Supplementary Note: Computed mutations in a nanobody directed at the PurS subunit of phosphoribosylformylglycinamidine synthase

The target is phosphoribosylformylglycinamidine synthase subunit PurS from Microbacteriaceae, and the binder is a nanobody. Residues are numbered sequentially along each chain, not by an antibody numbering scheme.

Target sequence: MPTIVVQVMPKEELLDPQGKAVAGALARLGKSHFGDVRVGKRFEITTDREVSAELMEEVTGIADELLANGVIEDVISISVQGVELTDLEDDDESSIPLDTNEIPLTLPEGD

Starting nanobody, the first reference: DVQLQASGGGSVQAGGSLRLSCVASQNSFRFMNAGWYRQVPGSQRERVALIKNGRPSYAGSVEGRFTISRDNAKNSIYLQMNNLKPEDSAVYYCRADQLFTYWGQGTQVTVSS

Modelled complex:
């Protein structure tokens, strides 16, 4: 069963009372070399559905409607736990050299 | 499925400018890495410009002349192409990566001498 991870943070320009409380505690412990602290939410959503572009769009809607208060918070990332995503540059590099760093001759294929 | 639609191509004289747009069908686009590629018939598709983790990067042949940008509110990325050269003539494709690689339909750019 895949797990989708949604991370939500307070908007940068807004007060974060939990972050301020932690920063204040650090200062009282003599640890003033740590500056601003910001506290957010991590949601781990399990599903019996196959991961797809349509599922990720549905989760984006859920995050915007239910997981973040859009007035004071932003959704900063949505990912799938344990799934390693392909870098934009990987297709240019990974499709060519087997044992060297030679220049790739092929471009990424369309999906 | 994620649909990407590229537009803004056309014909221009060398030294001119064009601005390409790519609009995504889904709001999840704002969480994807995205960029522009180009292809001349008979050649391989080459990377032009990327935005990866919010950071732009460019192929050496276009650095200083092209600027990639992103507007998450409009689910769009853009490519501002300045000081165009005949060797920039190609079909330009937008691409986005998340779970899969998604390609847009191309837009033709033609730069005449």
């Amino acid at each position: 069963m895949p797990t989708i991870v949604v991370q939500v943070m307070p908007k940068e320009e807004l007060l974060d009372p939990q972050g301020k409380a932690v920063a204040g505690a650090l200062a009282r412990l003599g640890k003033s070399h740590f500056g601003d602290v910001r506290v957010g939410k991590r949601f781990e959503i399990t599903t019996d559905r196959e991961v797809s572009a349509e599922l990720m769009e549905e989760v984006t809607g859920i995050a915007d409607e239910l997981l973040a208060n859009g007035v004071i918070e932003d959704v900063i990332s949505i990912s799938v736990q344990g799934v390693e995503l392909t870098d934009l540059e990987d297709d240019d590099e990974s499709s060519i050299p087997l044992d060297t760093n030679e220049i790739p001759l092929t471009l990424p294929e369309g999906d | 499925d994620v649909q990407l639609q590229a537009s803004g191509g056309g014909s221009v004289q060398a030294g001119g400018s064009l601005r390409l747009s790519c609009v995504a069908s889904q709001n999840s686009f704002r969480f994807m890495n995205a960029g522009w590629y180009r292809q001349v018939p008979g050649s391989q598709r080459e990377r032009v410009a990327l935005i990866k983790n919010g950071r732009p990067s460019y192929a050496g042949s276009v650095e200083g002349r092209f600027t990639i940008s992103r507007d998450n509110a409009k689910n769009s990325i853009y490519l501002q192409m300045n000081n165009l050269k005949p060797e920039d003539s190609a079909v330009y494709y937008c691409r986005a990566d998340q779970l899969f690689t998604y390609w847009g339909q191309g837009t033709q750019v033609t730069v005449s001498s």

All structures and outcomes described here were computed by a structure prediction model, and none has been tested at the bench.

The first design carried a single mutation in CDR1 of the binder, serine 28 to arginine. In the reference, Ser28 hydrogen-bonded to the target's Glu57 through both its backbone and its side chain. Predicted binding was reduced, and the reference was kept. The model did not place the arginine reliably, so its contacts cannot be read. An acidic neighbour might seem to invite a positive charge, but the prediction suggests that charge alone does not make a long side chain suitable here.

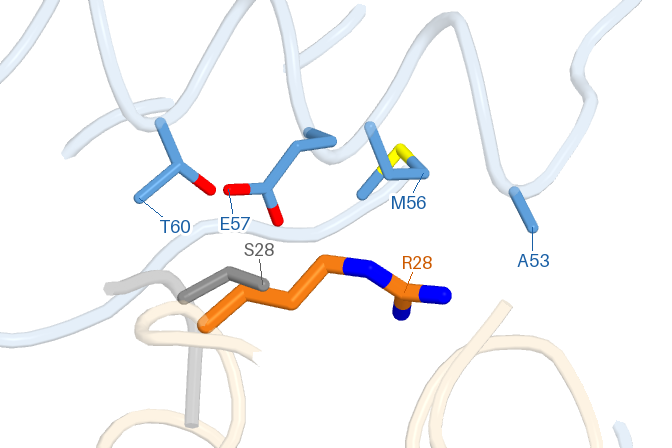
Close-up of serine 28 to arginine, with the old side chain in gray, the new one in orange and the target's Ala53, Met56, Glu57 and Thr60 in blue. In every panel, a dashed line is a polar contact in that particular model; some don't hold up in repeat predictions, and the text doesn't count them.

The next design combined serine 28 to arginine with three further mutations: asparagine 33 to threonine, glycine 35 to tyrosine and leucine 50 to phenylalanine. In the reference, Asn33 and Leu50 lay against the target's Leu88, Leu50 also met Glu89, and Gly35 was only marginally in contact with Leu88. Predicted affinity was much lower, and the reference stayed in place. No reliable placement was obtained for any of the four new side chains. Two of them were much bulkier than the residues they replaced, which may have crowded the surface around Leu88, but the mutations were not separated.

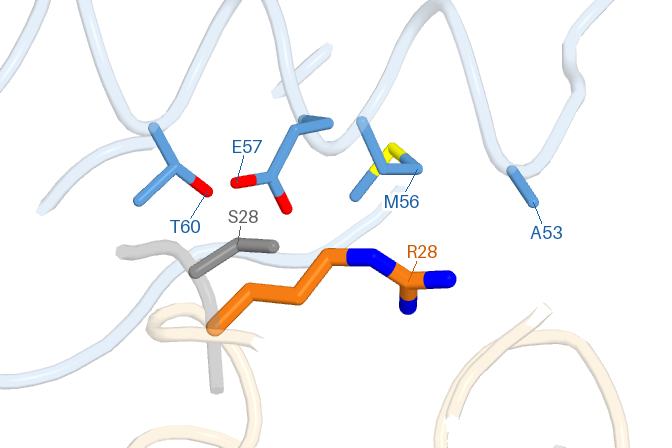
Close-up of serine 28 to arginine in the four-mutation design, with the target's Ala53, Met56, Glu57 and Thr60.

Tyrosine 102 to aspartate was then made alone in CDR3. Tyr102 had rested against the target's Ala53. The predicted effect was negative, and the mutation was not carried forward. The binder adopted a different pose, in which Asp102 had no lasting contact with the target. A likely reason is that a small, charged side chain could not replace the aromatic surface that tyrosine offered to alanine.

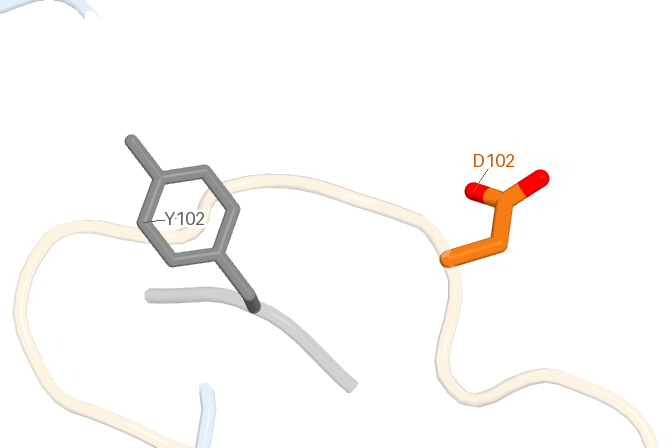
Close-up of tyrosine 102 to aspartate, with the old binder laid onto the new pose; no target residue is close enough to be drawn.

Another single mutation changed glutamine 26 to asparagine, in CDR1. Gln26 had been in contact with the target's Glu57. Predicted binding was essentially unchanged, so the reference was retained. Asn26 still met Glu57, although the pose shifted somewhat. The two side chains are both polar and uncharged and differ mainly in length, which probably explains the small effect.

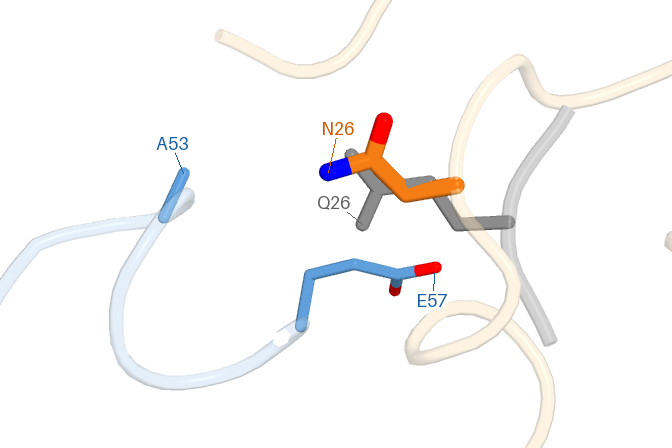
Close-up of glutamine 26 to asparagine, with the target's Ala53 and Glu57.

Four mutations were combined in the following design: asparagine 27 to tyrosine, serine 28 to asparagine, leucine 50 to tyrosine and phenylalanine 100 to isoleucine. Asn27 and Ser28 both hydrogen-bonded to the target's Glu57, Asn27 through its backbone only, while Leu50 met Leu88 and Glu89. Phe100 had no lasting contact. This combination was predicted to diminish binding strongly, and the reference did not change. The new side chains could not be positioned with confidence, so the loss cannot be assigned to any one of them.

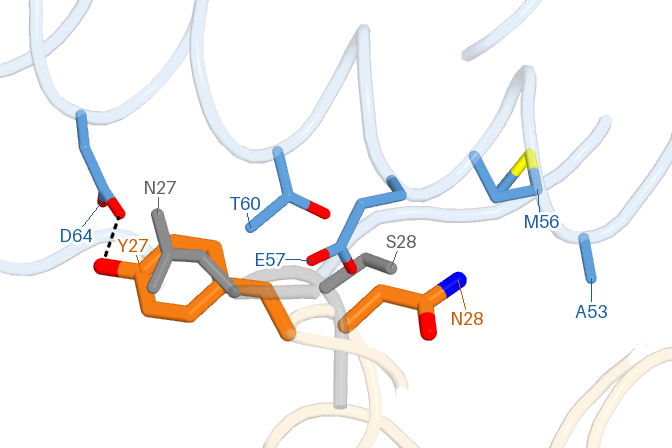
Close-up of serine 28 to asparagine and asparagine 27 to tyrosine, with the target's Ala53, Met56, Glu57, Thr60 and Asp64.

Phenylalanine 31 to tryptophan tested a CDR1 residue that lay along the target's Val75, Ile76, Ser77 and Ile78. The predicted affinity was about the same, and the reference remained as it was. Trp31 kept all four neighbours and added contact with Thr60, including a hydrogen bond. One large aromatic group replaced another on a mostly hydrophobic strand, which fits the absence of a penalty; the extra contacts brought no predicted gain.

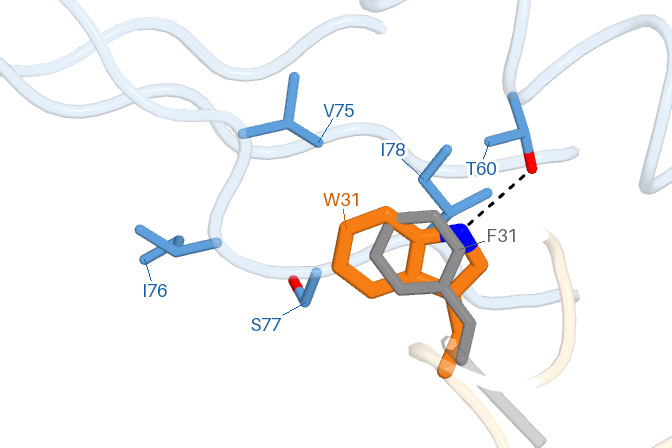
Close-up of phenylalanine 31 to tryptophan, with the target's Thr60, Val75, Ile76, Ser77 and Ile78.

In CDR3, threonine 101 was mutated to tryptophan. Thr101 had made no lasting contact in the reference. Predicted binding was reduced, and the mutation was dropped. Trp101 did find hydrophobic partners in the target's Ile96, Pro104 and Leu105, and the binder's Gln98 and Leu99 gained contacts with Ile78 and Val83. The pose also shifted. These gains do not explain the lower ranking; they show only that added contact need not bring a predicted benefit.

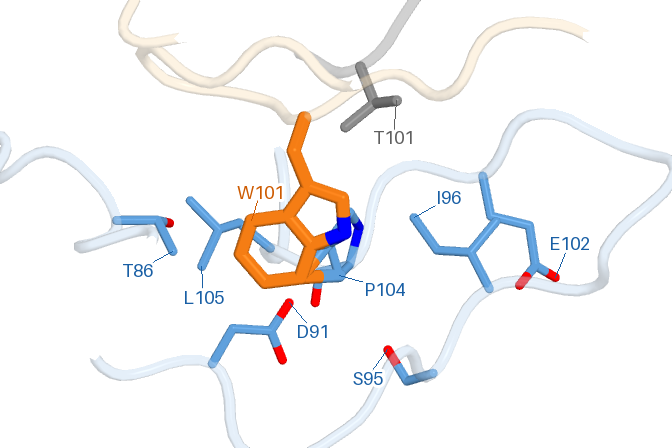
Close-up of threonine 101 to tryptophan, with the target's Thr86, Asp91, Ser95, Ile96, Glu102, Pro104 and Leu105.

Phenylalanine 100 to histidine changed the neighbouring CDR3 position, where the phenylalanine likewise lacked a lasting contact with the target. No clear change in affinity was predicted, and the reference was kept. His100 came only lightly against Thr86, while a shift in pose brought the binder's Gln98 against Met56. With so little contact at position 100 before or after, a small effect is unsurprising.

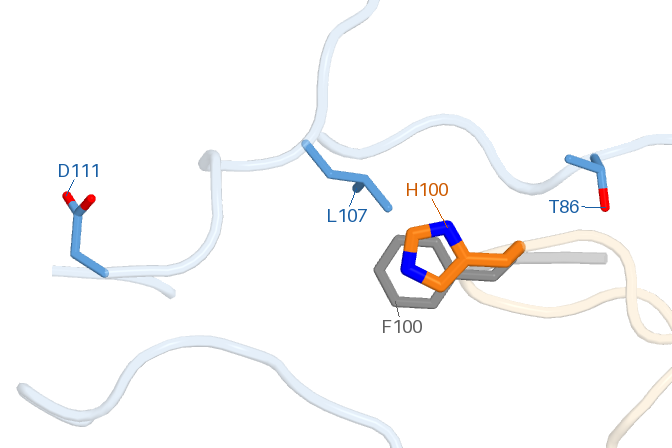
Close-up of phenylalanine 100 to histidine, with the target's Thr86, Leu107 and Asp111.

Serine 28 was next mutated to histidine. As before, the serine in the reference hydrogen-bonded to the target's Glu57 through its backbone and side chain. The mutation was predicted to boost binding strongly, and this design became the new reference. His28 kept the backbone hydrogen bond to Glu57, gained one from its side chain to Thr60, and lay against Met56 and Ile78. Elsewhere, Gln26 reached Ala53, the side chain of Asn27 bonded to Glu57, and that of Gln98 bonded to the backbone of Ile78; Leu99 lost Val51. Histidine is both aromatic and polar, which probably suits this mixed surface.

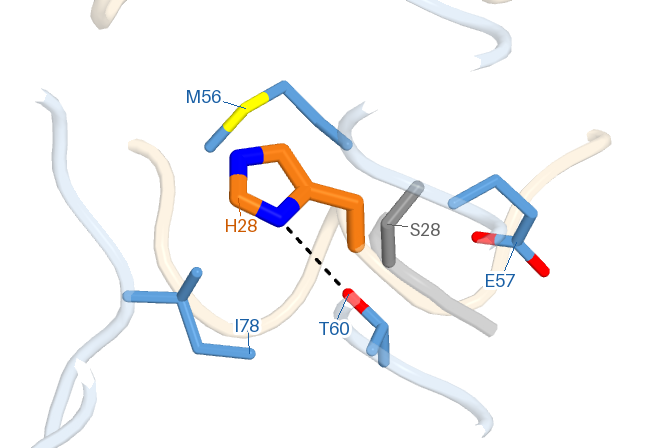
Close-up of serine 28 to histidine, with the target's Met56, Glu57, Thr60 and Ile78.

Starting from that reference, one design combined asparagine 27 to serine, phenylalanine 31 to leucine, alanine 34 to valine and phenylalanine 100 to leucine. Asn27 now bonded to Glu57 through backbone and side chain, Phe31 covered Val75 to Ile78, and Ala34 grazed Leu88. Phe100 met Val51 and Ser52, with a backbone hydrogen bond to Thr86. Predicted affinity fell sharply, and the reference was unchanged. The model gave no dependable placement for the new residues. Both aromatic side chains had been lost, a plausible but unisolated cause.

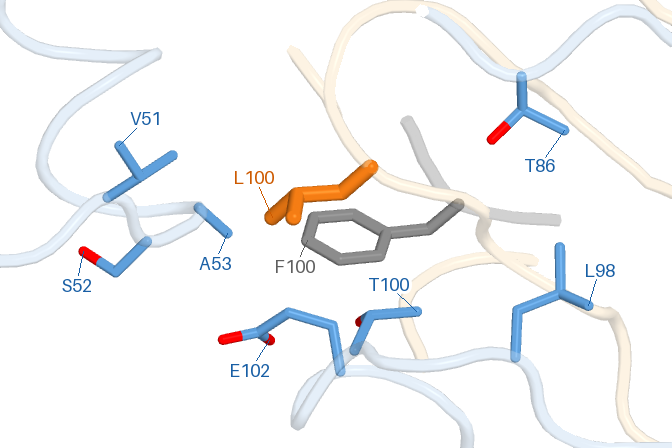
Close-up of phenylalanine 100 to leucine, with the target's Val51, Ser52, Ala53, Thr86, Leu98, Thr100 and Glu102.

Glutamine 26 to histidine returned to the start of CDR1, where Gln26 touched the target's Ala53 and Glu57. Predicted affinity was higher, and the design became the reference. His26 retained both neighbours and added a hydrogen bond to Glu54, with a shift in pose. The likely benefit is a polar ring that can meet alanine while also bonding to an acidic residue.

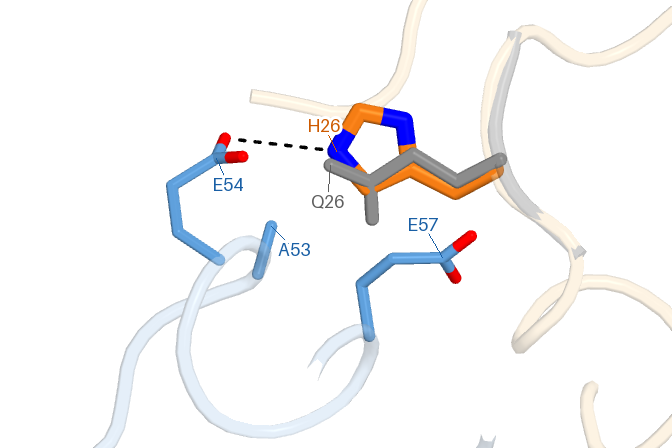
Close-up of glutamine 26 to histidine, with the old binder laid onto the new pose and the target's Ala53, Glu54 and Glu57.

The following combination was phenylalanine 31 to valine, leucine 50 to asparagine, phenylalanine 100 to isoleucine and tyrosine 102 to phenylalanine. The old residues covered, in turn, the Val75 to Ile78 strand, Leu88 and Glu89, and Val51 and Ser52, while Tyr102 made only slight contact with Ala53. The predicted effect was strongly negative, and none of these mutations was kept. Their placement was too uncertain to interpret. Less hydrophobic surface at positions 31 and 50 may have contributed, though the design cannot show which change mattered.

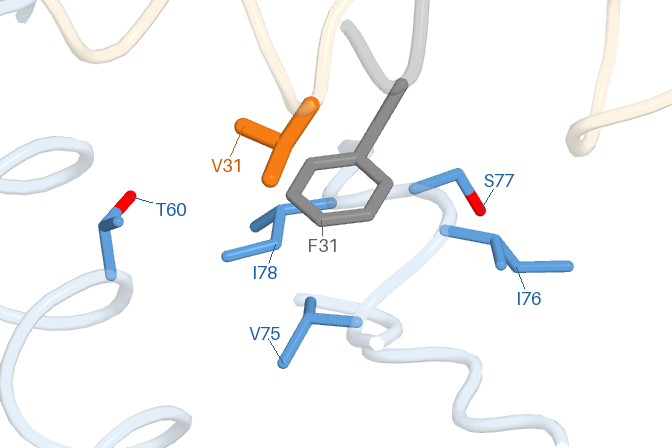
Close-up of phenylalanine 31 to valine, with the target's Thr60, Val75, Ile76, Ser77 and Ile78.

Leucine 50 to arginine, lysine 52 to glutamate, serine 57 to threonine and leucine 99 to glutamine were then introduced together. Leu50 had met Leu88 and Glu89, Lys52 had formed a salt bridge with Asp87, and Leu99 had sat among Met56, Val80 and Val83. Ser57 had no lasting contact. Predicted binding was unchanged within the resolution of the ranking, and the reference stood. Only Gln99 among the new residues kept a contact, with Val80. The binder's Asn33, Tyr37 and Arg95 also lost contacts, while its Gln44 gained one with the target's Pro97. The many losses do not explain the neutral result.

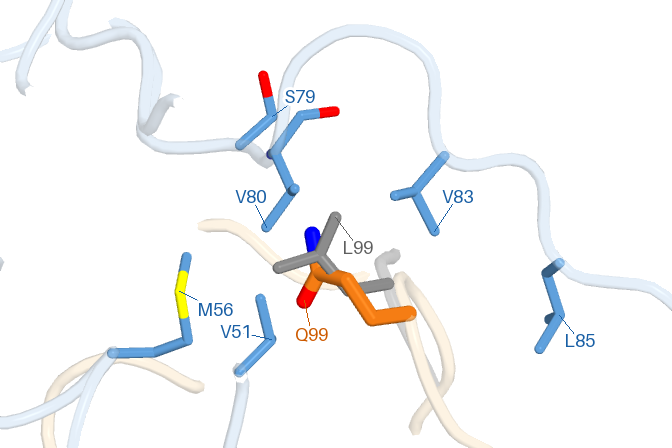
Close-up of leucine 99 to glutamine, with the target's Val51, Met56, Ser79, Val80, Val83 and Leu85.

The next four mutations were phenylalanine 31 to leucine, lysine 52 to threonine, aspartate 97 to valine and leucine 99 to glutamate. Besides the contacts already described for Phe31, Lys52 and Leu99, Asp97 hydrogen-bonded to Thr86 and touched Leu88. The design was predicted to bind far less well, and it was set aside. Leu31 kept Ile76 to Ile78 and Glu99 kept Val80, but Thr52 and Val97 had no lasting contacts, and hydrogen bonds from Arg95, Gln98 and Phe100 were lost. Removing polar partners and placing a charge beside valine may both have hurt.

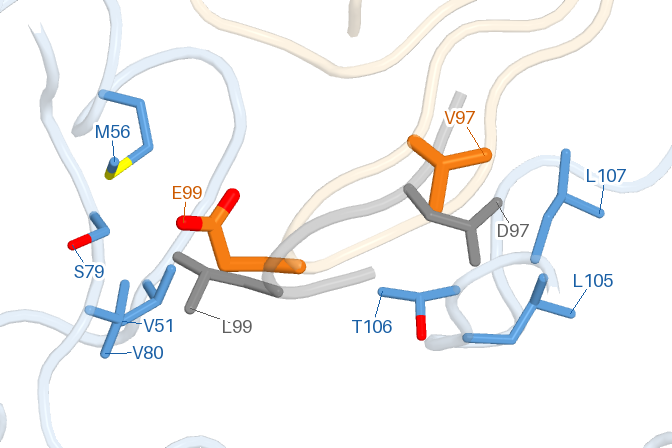
Close-up of leucine 99 to glutamate and aspartate 97 to valine, with the target's Val51, Met56, Ser79, Val80, Leu105, Thr106 and Leu107.

Phenylalanine 31 to aspartate was made alone, again replacing the side chain that lay over Val75, Ile76, Ser77 and Ile78. A large drop in affinity was predicted, so phenylalanine was retained. Asp31 could not be placed with confidence. The probable reason is that a small, negatively charged group is poorly suited to a mostly hydrophobic surface.

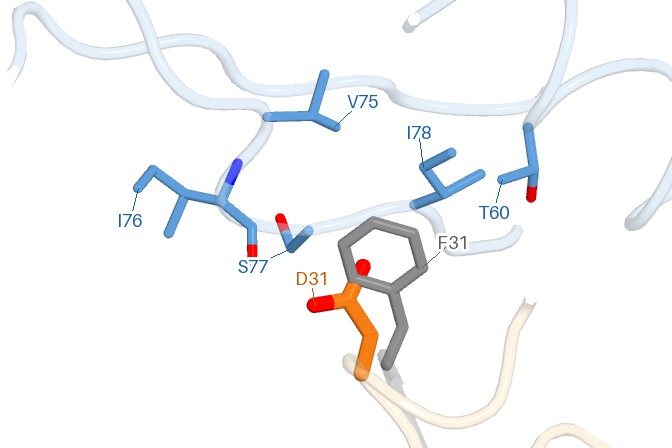
Close-up of phenylalanine 31 to aspartate, with the variant laid onto the earlier design's pose and the target's Thr60, Val75, Ile76, Ser77 and Ile78.

Asparagine 33 to aspartate, alanine 34 to valine, leucine 50 to isoleucine and phenylalanine 100 to tryptophan were combined. Asn33, Ala34 and Leu50 all faced Leu88, with Leu50 also meeting Glu89; Phe100 lay against Val51 and Ser52 and bonded to Thr86 through its backbone. Predicted binding was improved, and all four mutations entered the reference. Each new residue kept the contacts of the old one, so the contacts do not explain the gain, and no single mutation can be credited.

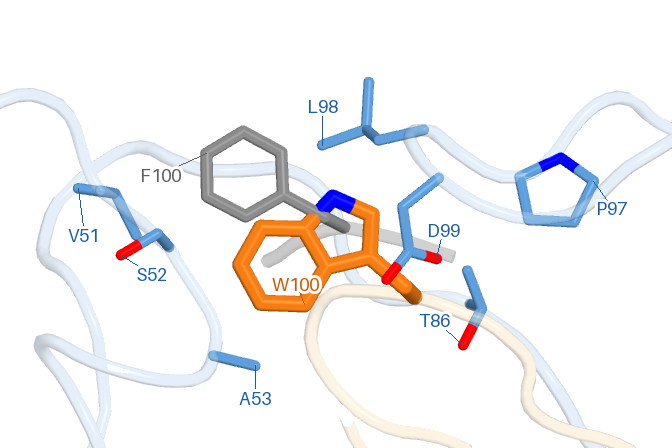
Close-up of phenylalanine 100 to tryptophan, with the target's Val51, Ser52, Ala53, Thr86, Pro97, Leu98 and Asp99.

This last reference was the best design overall, with predicted affinity far higher than that of the starting nanobody.

Best design: DVQLQASGGGSVQAGGSLRLSCVASHNHFRFMDVGWYRQVPGSQRERVAIIKNGRPSYAGSVEGRFTISRDNAKNSIYLQMNNLKPEDSAVYYCRADQLWTYWGQGTQVTVSS

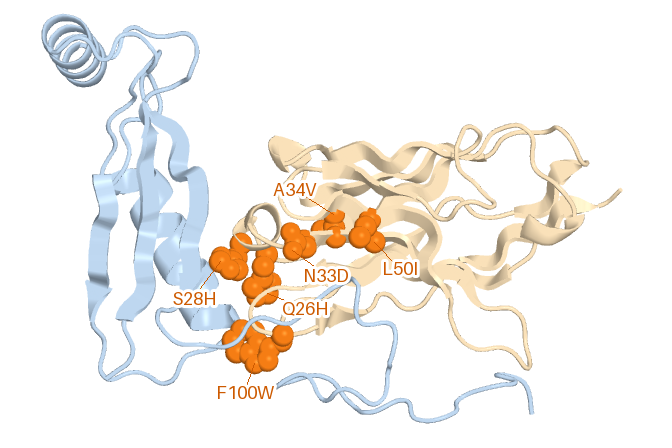
The whole final complex, with the target in pale blue, the binder in pale orange and the side chains that differ from the start as orange spheres.

Taken together, the predictions favor a CDR1 that pairs aromatic and polar character. Histidine at 28 and at 26 gave the clearest gains, each as a single mutation, near Ala53, Glu54, Met56, Glu57 and Thr60. Arginine at 28 was unfavorable even alone. Position 31 calls for a large aromatic side chain over Val75 to Ile78: tryptophan was tolerated and aspartate was not, while leucine and valine appeared only in combinations that lost.

Around Leu88, the best design has aspartate at 33 and isoleucine at 50, but their separate effects are unknown. The predicted salt bridges from Arg30 to Asp64 and from Lys52 to Asp87 and Glu89 suit an acidic rim, yet a combination that reversed the charge at 52 was neutral, so that bridge may not be essential. In CDR3, tryptophan at 100 is compatible with Val51 and Ser52, and leucine at 99 fits beside Met56, Val80 and Val83, though neither was tested alone. The predictions advise against aspartate at 102 and tryptophan at 101, and give reason for caution when several contact residues are changed at once.